# Side-chain swaps in a minibinder against a DUF4864 protein

Our target was a DUF4864 domain-containing protein from Actinomycetota.

Target sequence: MKLKKLISTCLALVLLSACSTSSPFKSLTAGACSGEQKQLVDDHISSQISAISKQDWPLAYSFAAKSFQDSIDLTSFEVIITDSYSFLIDNQGITFGGCEIKEDKIFQEVTVNSSNGKIDLSYRLSTVDEKLGVEAANLAEQSTALTT

Starting minibinder: EELAEIILRRFVRKKLRGNDSLAELIYYLIKRYYERLRANGNRDALRRLERAIRRILKRNNVPFDYYEFEFIIEILYREAQ

Modelled complex:
Amino acid sequence: MKLKKLISTCLALVLLSACSTSSPFKSLTAGACSGEQKQLVDDHISSQISAISKQDWPLAYSFAAKSFQDSIDLTSFEVIITDSYSFLIDNQGITFGGCEIKEDKIFQEVTVNSSNGKIDLSYRLSTVDEKLGVEAANLAEQSTALTT
Amino acid sequence: EELAEIILRRFVRKKLRGNDSLAELIYYLIKRYYERLRANGNRDALRRLERAIRRILKRNNVPFDYYEFEFIIEILYREAQ
């Protein structure tokens, strides 16, 4: 009887793991993000910015998409943030705007409060392997808007 | 927007053909380096940024050595005339 209960408990844990594989990012529908999608995206971005503010570069880097990590190593990531995005290190809070899905990417508007005023960013995230990853913040969206 | 910035952006996109997101980042970092250099910025910060640009390019199999970096800066000055 105890062995059968242990087997049932193990099966329940496996079923919970299987449920987690049905993430809200398995299939992206163009348009506004669902409430669940937006909450997960906002939490992901908040966690990365929190790691940046603590200067925990390995942790902050872990939130980046694999495609970003393949192109940009940890040392270069730190230099980019400290040189060009230092307002994230010294941020005085963030607020989230609209969340939109297009071209199989997620675009989340973020406003960063800093001592020098407010900075508006557009975050682009991928969902490769059903895992959120930050691909760009303002650089790619700003350049896309200017060139296309 | 300045003509020199358009020409720099096209040059970087040609160097990084097939990776538009990385090309835009490299363009921004070179432009950032140029702005700091013109403003007589901190030498250690300039060196770290220049090394980061080259490290990123090497990681992506795009050789962009110091000589090529100086050439890009010269393009900015000439095309701004």
């Amino acid at each position: 009887m105890k062995l059968k209960k242990l087997i049932s408990t193990c099966l329940a844990l496996v079923l919970l793991s299987a449920c987690s594989t049905s993430s809200p990012f398995k299939s992206l529908t163009a348009g506004a993000c669902s409430g669940e999608q937006k909450q997960l995206v906002d939490d992901h971005i908040s966690s990365q910015i929190s790691a940046i503010s603590k200067q925990d570069w390995p942790l902050a880097y872990s939130f980046a998409a694999k495609s970003f990590q393949d192109s940009i190593d940890l040392t270069s990531f730190e230099v980019i943030i400290t040189d060009s995005y230092s307002f994230l290190i010294d941020n005085q809070g963030i607020t989230f705007g609209g969340c939109e899905i297009k071209e199989d990417k997620i675009f989340q508007e973020v406003t960063v409060n800093s001592s020098n005023g407010k900075i508006d960013l557009s975050y682009r995230l991928s969902t490769v392997d059903e895992k959120l990853g930050v691909e760009a913040a303002n650089l790619a969206e700003q350049s896309t808007a200017l060139t296309t | 927007e300045e003509l020199a910035e358009i020409i720099l952006r096209r040059f970087v996109r040609k160097k990084l053909r097939g990776n538009d997101s990385l090309a835009e980042l490299i363009y921004y970092l070179i432009k950032r380096y140029y702005e700091r250099l013109r403003a007589n910025g901190n030498r250690d910060a300039l060196r770290r940024l220049e090394r980061a640009i080259r490290r990123i390019l090497k990681r992506n199999n795009v050789p962009f050595d110091y000589y090529e970096f100086e050439f890009i800066i010269e393009i900015l000055y000439r095309e701004a005339q």

The structures and binding effects here were all predicted by a model, so experiments might tell a different story.

## Leu49→Val and Arg55→Lys

Let's begin with the starting design as our template, meaning the best binder so far. Two swaps fell in its third helix, where Leu49 grazed target Val79 and Asp83, while Arg55 formed a salt bridge with target Asp73, touched Thr75 and hydrogen-bonded to Ser76.

This mutant was expected to be a weaker binder. Val49 rested against Asp83, but Lys55 kept only the salt bridge, and binder Tyr28 lost target Ser84. Lysine preserved the charge but perhaps could not replace arginine's broad hydrogen-bonding tip.

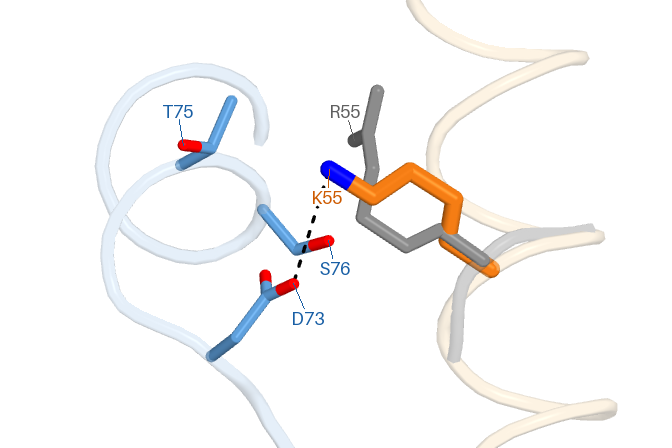
Arg55→Lys beside target Asp73, Thr75 and Ser76, with the old side chain gray, the new one orange and target residues blue. Dashes in these pictures mark polar contacts in a single prediction; the text goes by what most predictions agree on, which may be fewer bonds.

## Arg32→Pro and Leu49→Ile

In the binder's second helix, Arg32 hydrogen-bonded to the backbone of target Asp83. It became proline, while the lightly engaged Leu49 became isoleucine.

The pair was predicted to destabilize the complex severely, and no reliable arrangement emerged. Proline lacks the backbone hydrogen a helix needs, making it the likelier culprit, though neither swap was tried alone.

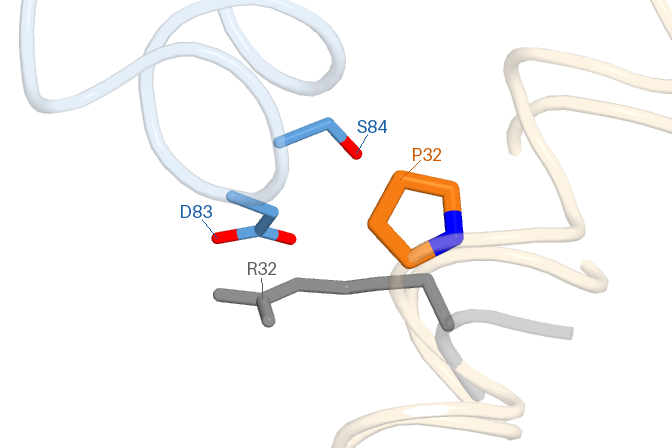
Arg32→Pro near target Asp83 and Ser84.

## Glu1→Phe, Arg36→Tyr and Leu49→Arg

Binder Arg36 lay against target Asp83, bonding to its backbone and pairing with its charge. Binder Leu49 brushed the same residue, and Glu1 had no lasting contact.

By the model, this mutant was far less likely to bind, and its placement was uncertain. Losing the salt bridge may have hurt, as may putting a charge in place of a hydrophobic leucine.

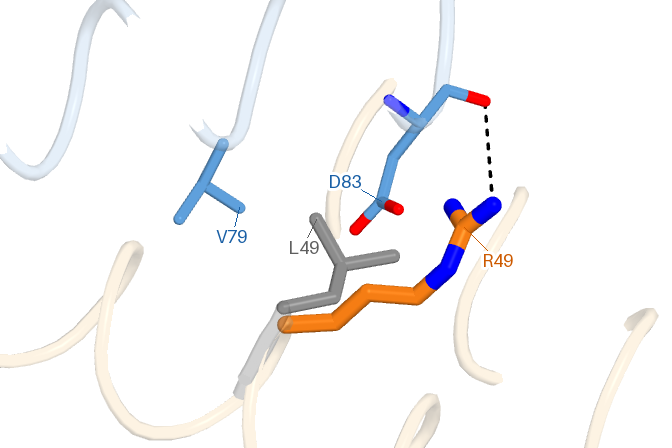
Leu49→Arg with target Val79 and Asp83.

## Tyr28→Val and Asn60→Gln

Now consider binder Tyr28, which leaned on target Ser84 and Leu139, and binder Asn60, which hydrogen-bonded to both the backbone and side chain of target Ser71.

A much weaker binder was predicted, without a dependable docking position. Valine probably could not cover the ring's surface, and glutamine's extra carbon may have misaligned the hydrogen bonds.

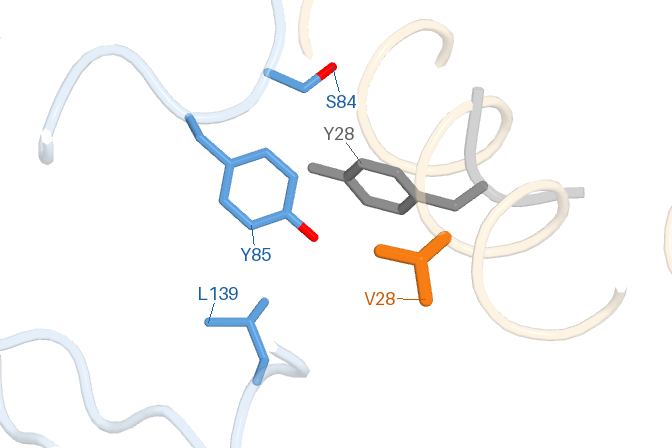
Tyr28→Val among target Ser84, Tyr85 and Leu139.

## Arg32→Ser and Ala52→Leu

Here one binder side chain shrank and another grew. Arg32 had reached the backbone of target Asp83, while Ala52, in the third helix, sat against target Ser76 and Val79.

These swaps were predicted to stabilize the complex, and the mutant became the template. Ser32 hydrogen-bonded to target Ser84, and Leu52 added target Ile80 to alanine's partners. Binder Tyr28 and Ile56 lost their packing against target Ser84 and Ser76, respectively. Fuller coverage of a hydrophobic patch plausibly helped, but either swap could have driven the gain.

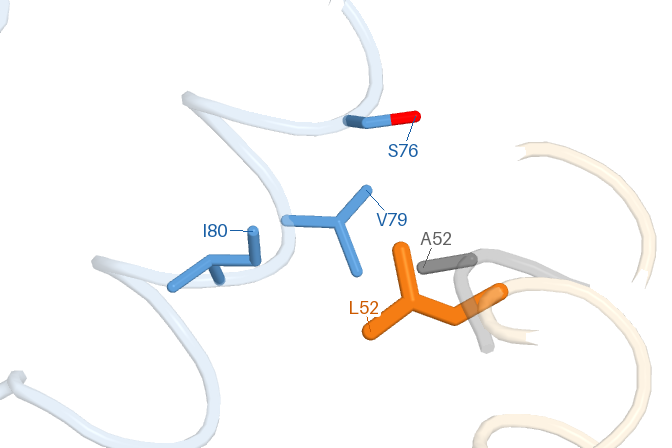
Ala52→Leu facing target Ser76, Val79 and Ile80.

## Lys31→Tyr and Ala45→Arg

What about positions with no regular target contact? In the new template, these included Lys31 in the second helix and Ala45 in a loop.

The model rated this mutant less likely to bind. Arg45 found the backbone of target Asp83, but binder Tyr28 traded target Leu139 for Ser84, binder Leu29 left target Ile80, and binder Ser32 lost its hydrogen bond. The added bond apparently did not repay that rearrangement.

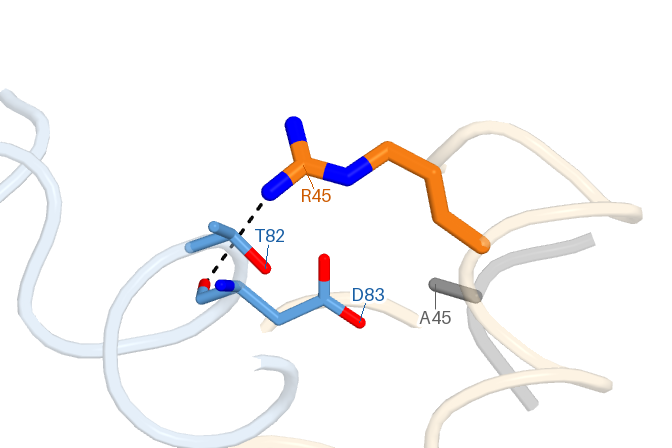
Ala45→Arg near target Thr82 and Asp83.

## Tyr28→Phe and Glu74→Arg

The template's Tyr28 hydrogen-bonded to the backbone of target Ser84 and lay against Tyr85 and Leu139. Glu74, in the binder's fourth helix, made no persistent contact.

Predicted binding was essentially unchanged, so the template stayed. Phe28 lacked the hydrogen bond but nestled against Ser84, Tyr85 and Leu139, suggesting that the ring mattered more than its hydroxyl.

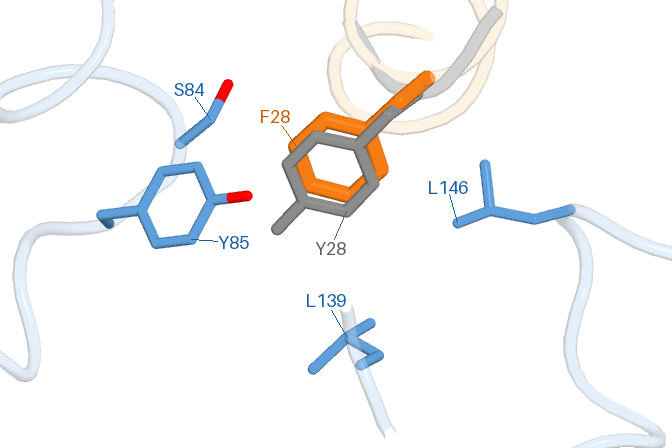
Tyr28→Phe with target Ser84, Tyr85, Leu139 and Leu146.

## Tyr28→Arg and Asn60→Gln

The same binder ring next became arginine, while Asn60, the partner of target Ser71, again became glutamine.

This mutant was expected to bind far more weakly and could not be placed with confidence. Arginine may have suited the nonpolar surface poorly. But notice that both nonaromatic replacements of Tyr28 came with Asn60→Gln, which could itself explain both losses.

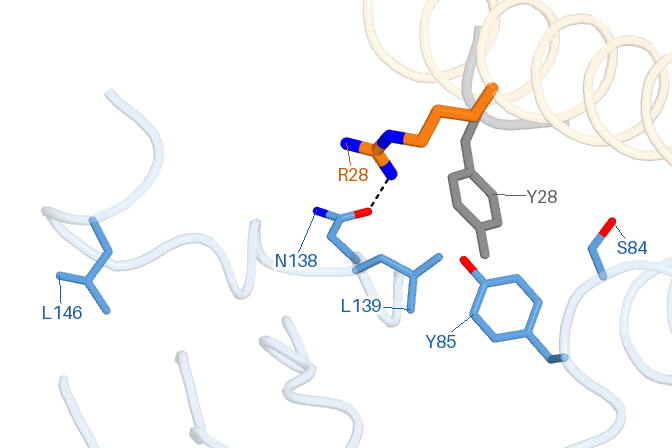
Tyr28→Arg amid target Ser84, Tyr85, Asn138, Leu139 and Leu146.

## Leu25→Tyr and Ile56→Lys

Binder Leu25 and Ile56 converged on target Ile72 from the second and third helices.

Swapping both was predicted to destabilize the complex greatly, leaving no trustworthy contacts to inspect. Lysine probably brought a charge into a hydrophobic cluster, and tyrosine may have crowded it.

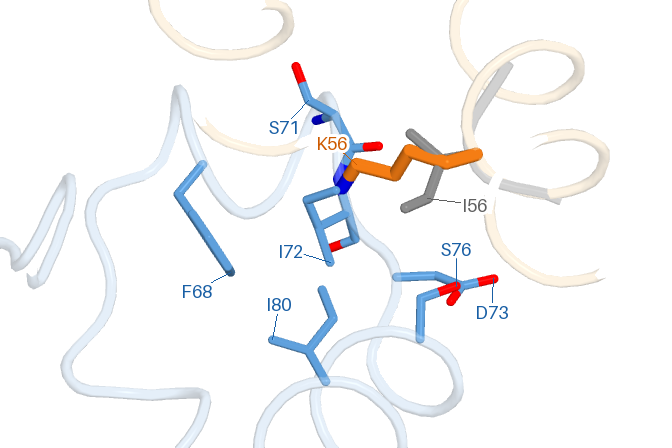
Ile56→Lys laid onto the template's pose, with target Phe68, Ser71, Ile72, Asp73, Ser76 and Ile80.

## Leu29→Ser and Leu52→Ile

These two binder leucines shared target Ile80, and Leu52 also touched target Ser76 and Val79.

By the model, binding became much less likely. Ser29 only skimmed target Ile80 and Ser84, Ile52 lost Ser76, and binder Ser32 lost its hydrogen bond. Although binder Leu25 picked up Ile80, the small, polar serine probably left that patch poorly covered.

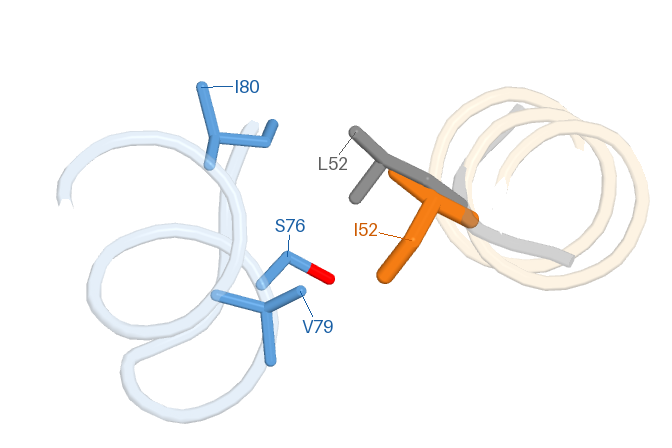
Leu52→Ile opposite target Ser76, Val79 and Ile80.

## Leu22→Gln and Arg59→Met

Arg59, in the binder's third helix, stretched along target Asp70 through Asp73 and hydrogen-bonded to the backbones of Gln69 and Asp70. Binder Leu22 just brushed target Ser71 and Ile72.

The prediction was a far weaker binder with no settled position. Methionine has length but cannot donate arginine's hydrogen bonds, a plausible cause, though Gln22 may have contributed.

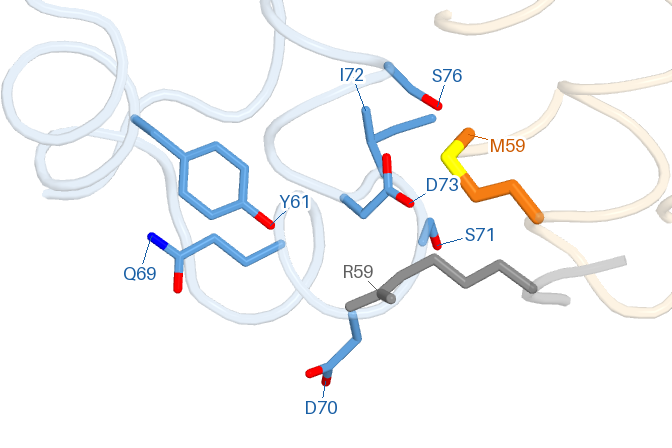
Arg59→Met overlaid on the template's pose, near target residues including Gln69, Asp70, Ser71, Ile72 and Asp73.

## Arg48→Asp, Ile56→Leu and Arg59→Leu

All three swaps fell in the binder's third helix. Arg48 formed a salt bridge with target Asp83, Ile56 met target Ile72, and Arg59 held the backbone we just discussed.

The complex was predicted to be much less stable, and its geometry was unresolved. Asp48 could have repelled Asp83, while leucine at 59, like methionine, offered no side-chain hydrogen bonds.

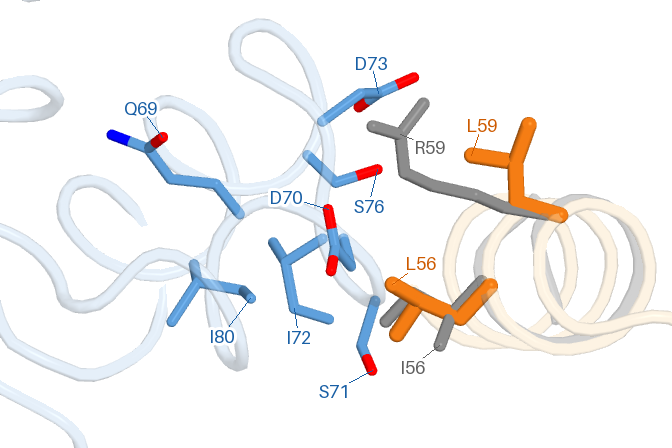
Arg59→Leu and Ile56→Leu on the template's pose, with target Gln69 through Asp73, Ser76 and Ile80.

## Leu25→Met and Tyr33→His

Back in the binder's second helix, Leu25 touched target Ile72, while Tyr33 rested on target Asp83 and hydrogen-bonded to it.

This mutant was expected to be a weaker binder. Met25 kept Ile72 and added target Phe68, but His33 scarcely reached Asp83, and binder Tyr28 lost its bond to the target's Ser84 backbone. Those polar losses may have outweighed the extra packing.

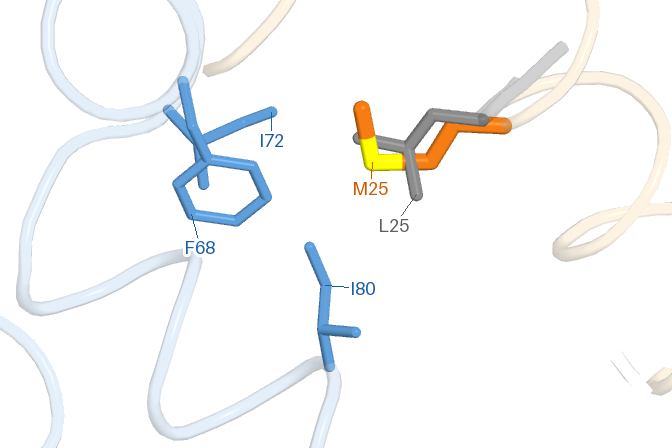
Leu25→Met beside target Phe68, Ile72 and Ile80.

## Leu22→Asn, Leu29→Lys and Ala39→Pro

Along the same binder helix, Leu22 grazed target Ser71 and Ile72, Leu29 pressed on target Ile80, and Ala39 had no steady partner.

The model made this mutant far less likely to bind and found no convincing fit. A buried lysine or a proline-distorted helix could each explain that, but the three swaps' effects were inseparable.

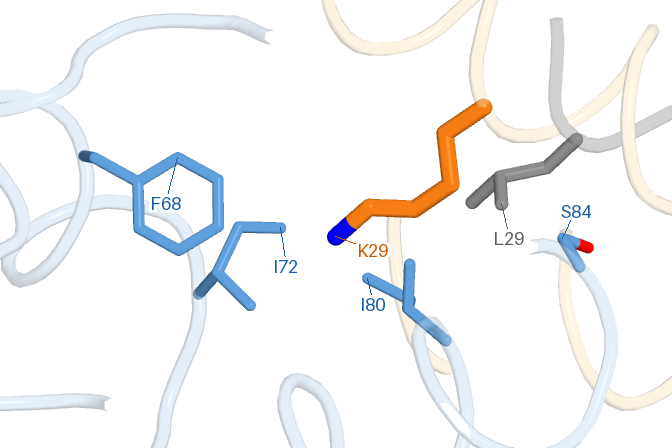
Leu29→Lys superimposed on the template's pose, with target Phe68, Ile72, Ile80 and Ser84.

## Leu22→Val, Arg36→Met and Ile56→Met

Binder Leu22 changed again, now alongside Arg36, which touched target Asp83 and bonded to its backbone, and Ile56, which sat on target Ile72.

Together they were predicted to destabilize the complex sharply, with no clear binding mode. Met36 could not supply arginine's hydrogen bond, and the other swaps, though still hydrophobic, may have had unsuitable shapes.

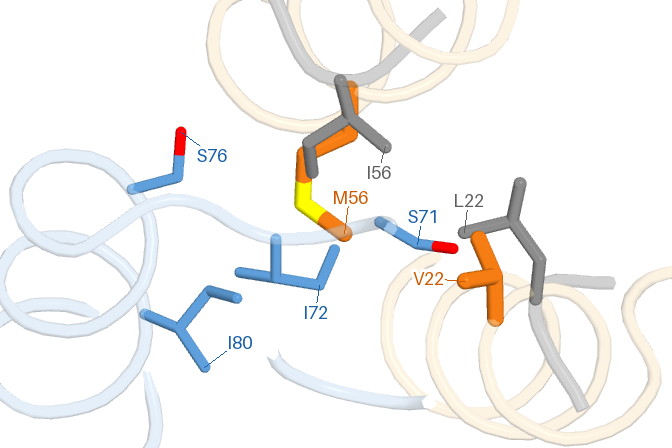
Ile56→Met and Leu22→Val near target Ser71, Ile72, Ser76 and Ile80.

## Leu25→Gln and Leu29→Arg

Binder Leu25 and Leu29 covered target Ile72 and Ile80, respectively. One became polar and the other charged.

A far weaker binder was expected, and the model could not dock it reliably. Burying such groups costs them their water, and the isoleucines presumably offered nothing in return.

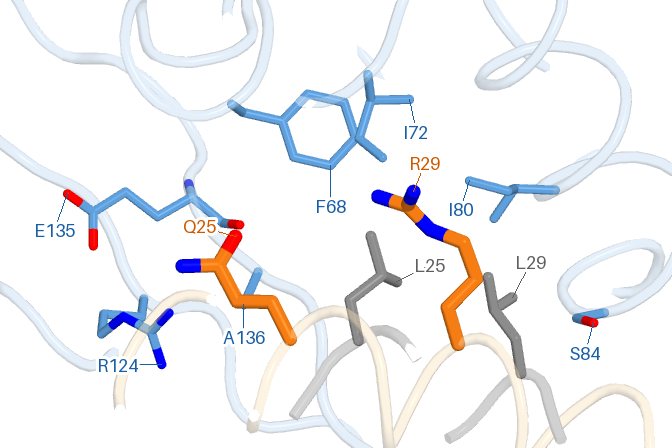
Leu29→Arg and Leu25→Gln placed on the template's pose, with target residues including Phe68, Ile72, Ile80 and Ser84.

## Arg9→Ala, Leu29→Met and Arg54→Glu

Of these binder residues, only Leu29 consistently touched the target, at Ile80. Arg9 sat in the first helix and Arg54 in the third.

By the model, this mutant was more likely to bind, and it became the template. Met29 kept Ile80, which binder Leu25 now also reached. Ala9 grazed target Leu146, while binder Glu24 gained packing there and a backbone hydrogen bond to target Gln142. Binder Ser32 lost its bond to target Ser84. Flexible methionine or the smaller residue at 9 may have allowed a closer fit, but no swap was isolated.

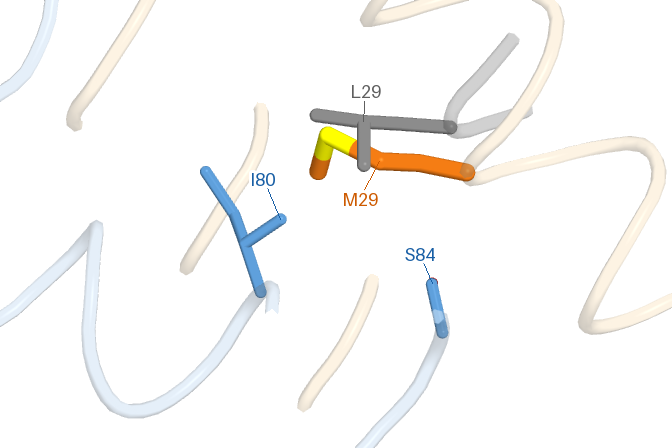
Leu29→Met next to target Ile80 and Ser84.

## The swaps carried forward

The best design combined Arg9→Ala, Leu29→Met, Arg32→Ser, Ala52→Leu and Arg54→Glu. It was expected to be a far stronger binder than the start, with a confidently modelled interface.

Its sequence: EELAEIILARFVRKKLRGNDSLAELIYYMIKSYYERLRANGNRDALRRLERLIERILKRNNVPFDYYEFEFIIEILYREAQ

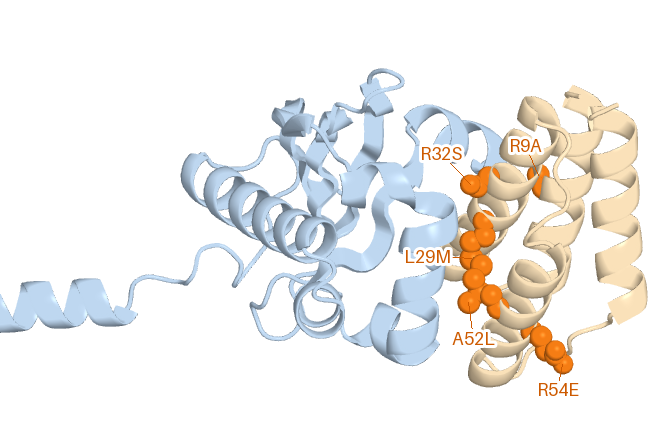
The final complex, with the target pale blue, the binder pale orange and side chains differing from the start as orange spheres.

So what did this target want? The predictions favored a hydrophobic center on the binder's second and third helices: Leu25, Met29 and Ile56 over the target's Ile72 and Ile80 patch, with binder Leu52 against target Ser76 and Val79. At binder position 28, either tyrosine or phenylalanine suited target Tyr85 and Leu139.

Around that center, they favored polar partners. Binder Arg55 paired with target Asp73, Arg59 bonded to the target backbone at Gln69 and Asp70, and Asn60 held target Ser71. Binder Arg36 and Arg48 engaged target Asp83, with the small Ser32 against target Ser84, while binder Ser21 and Glu24 met target Arg124.

They argued against polar or charged residues in the center, proline in the second helix, an acid facing target Asp83, and giving up binder Arg36, Arg55, Arg59 or Asn60. Because every mutant combined swaps, treat these as patterns in the predictions rather than verdicts on single residues.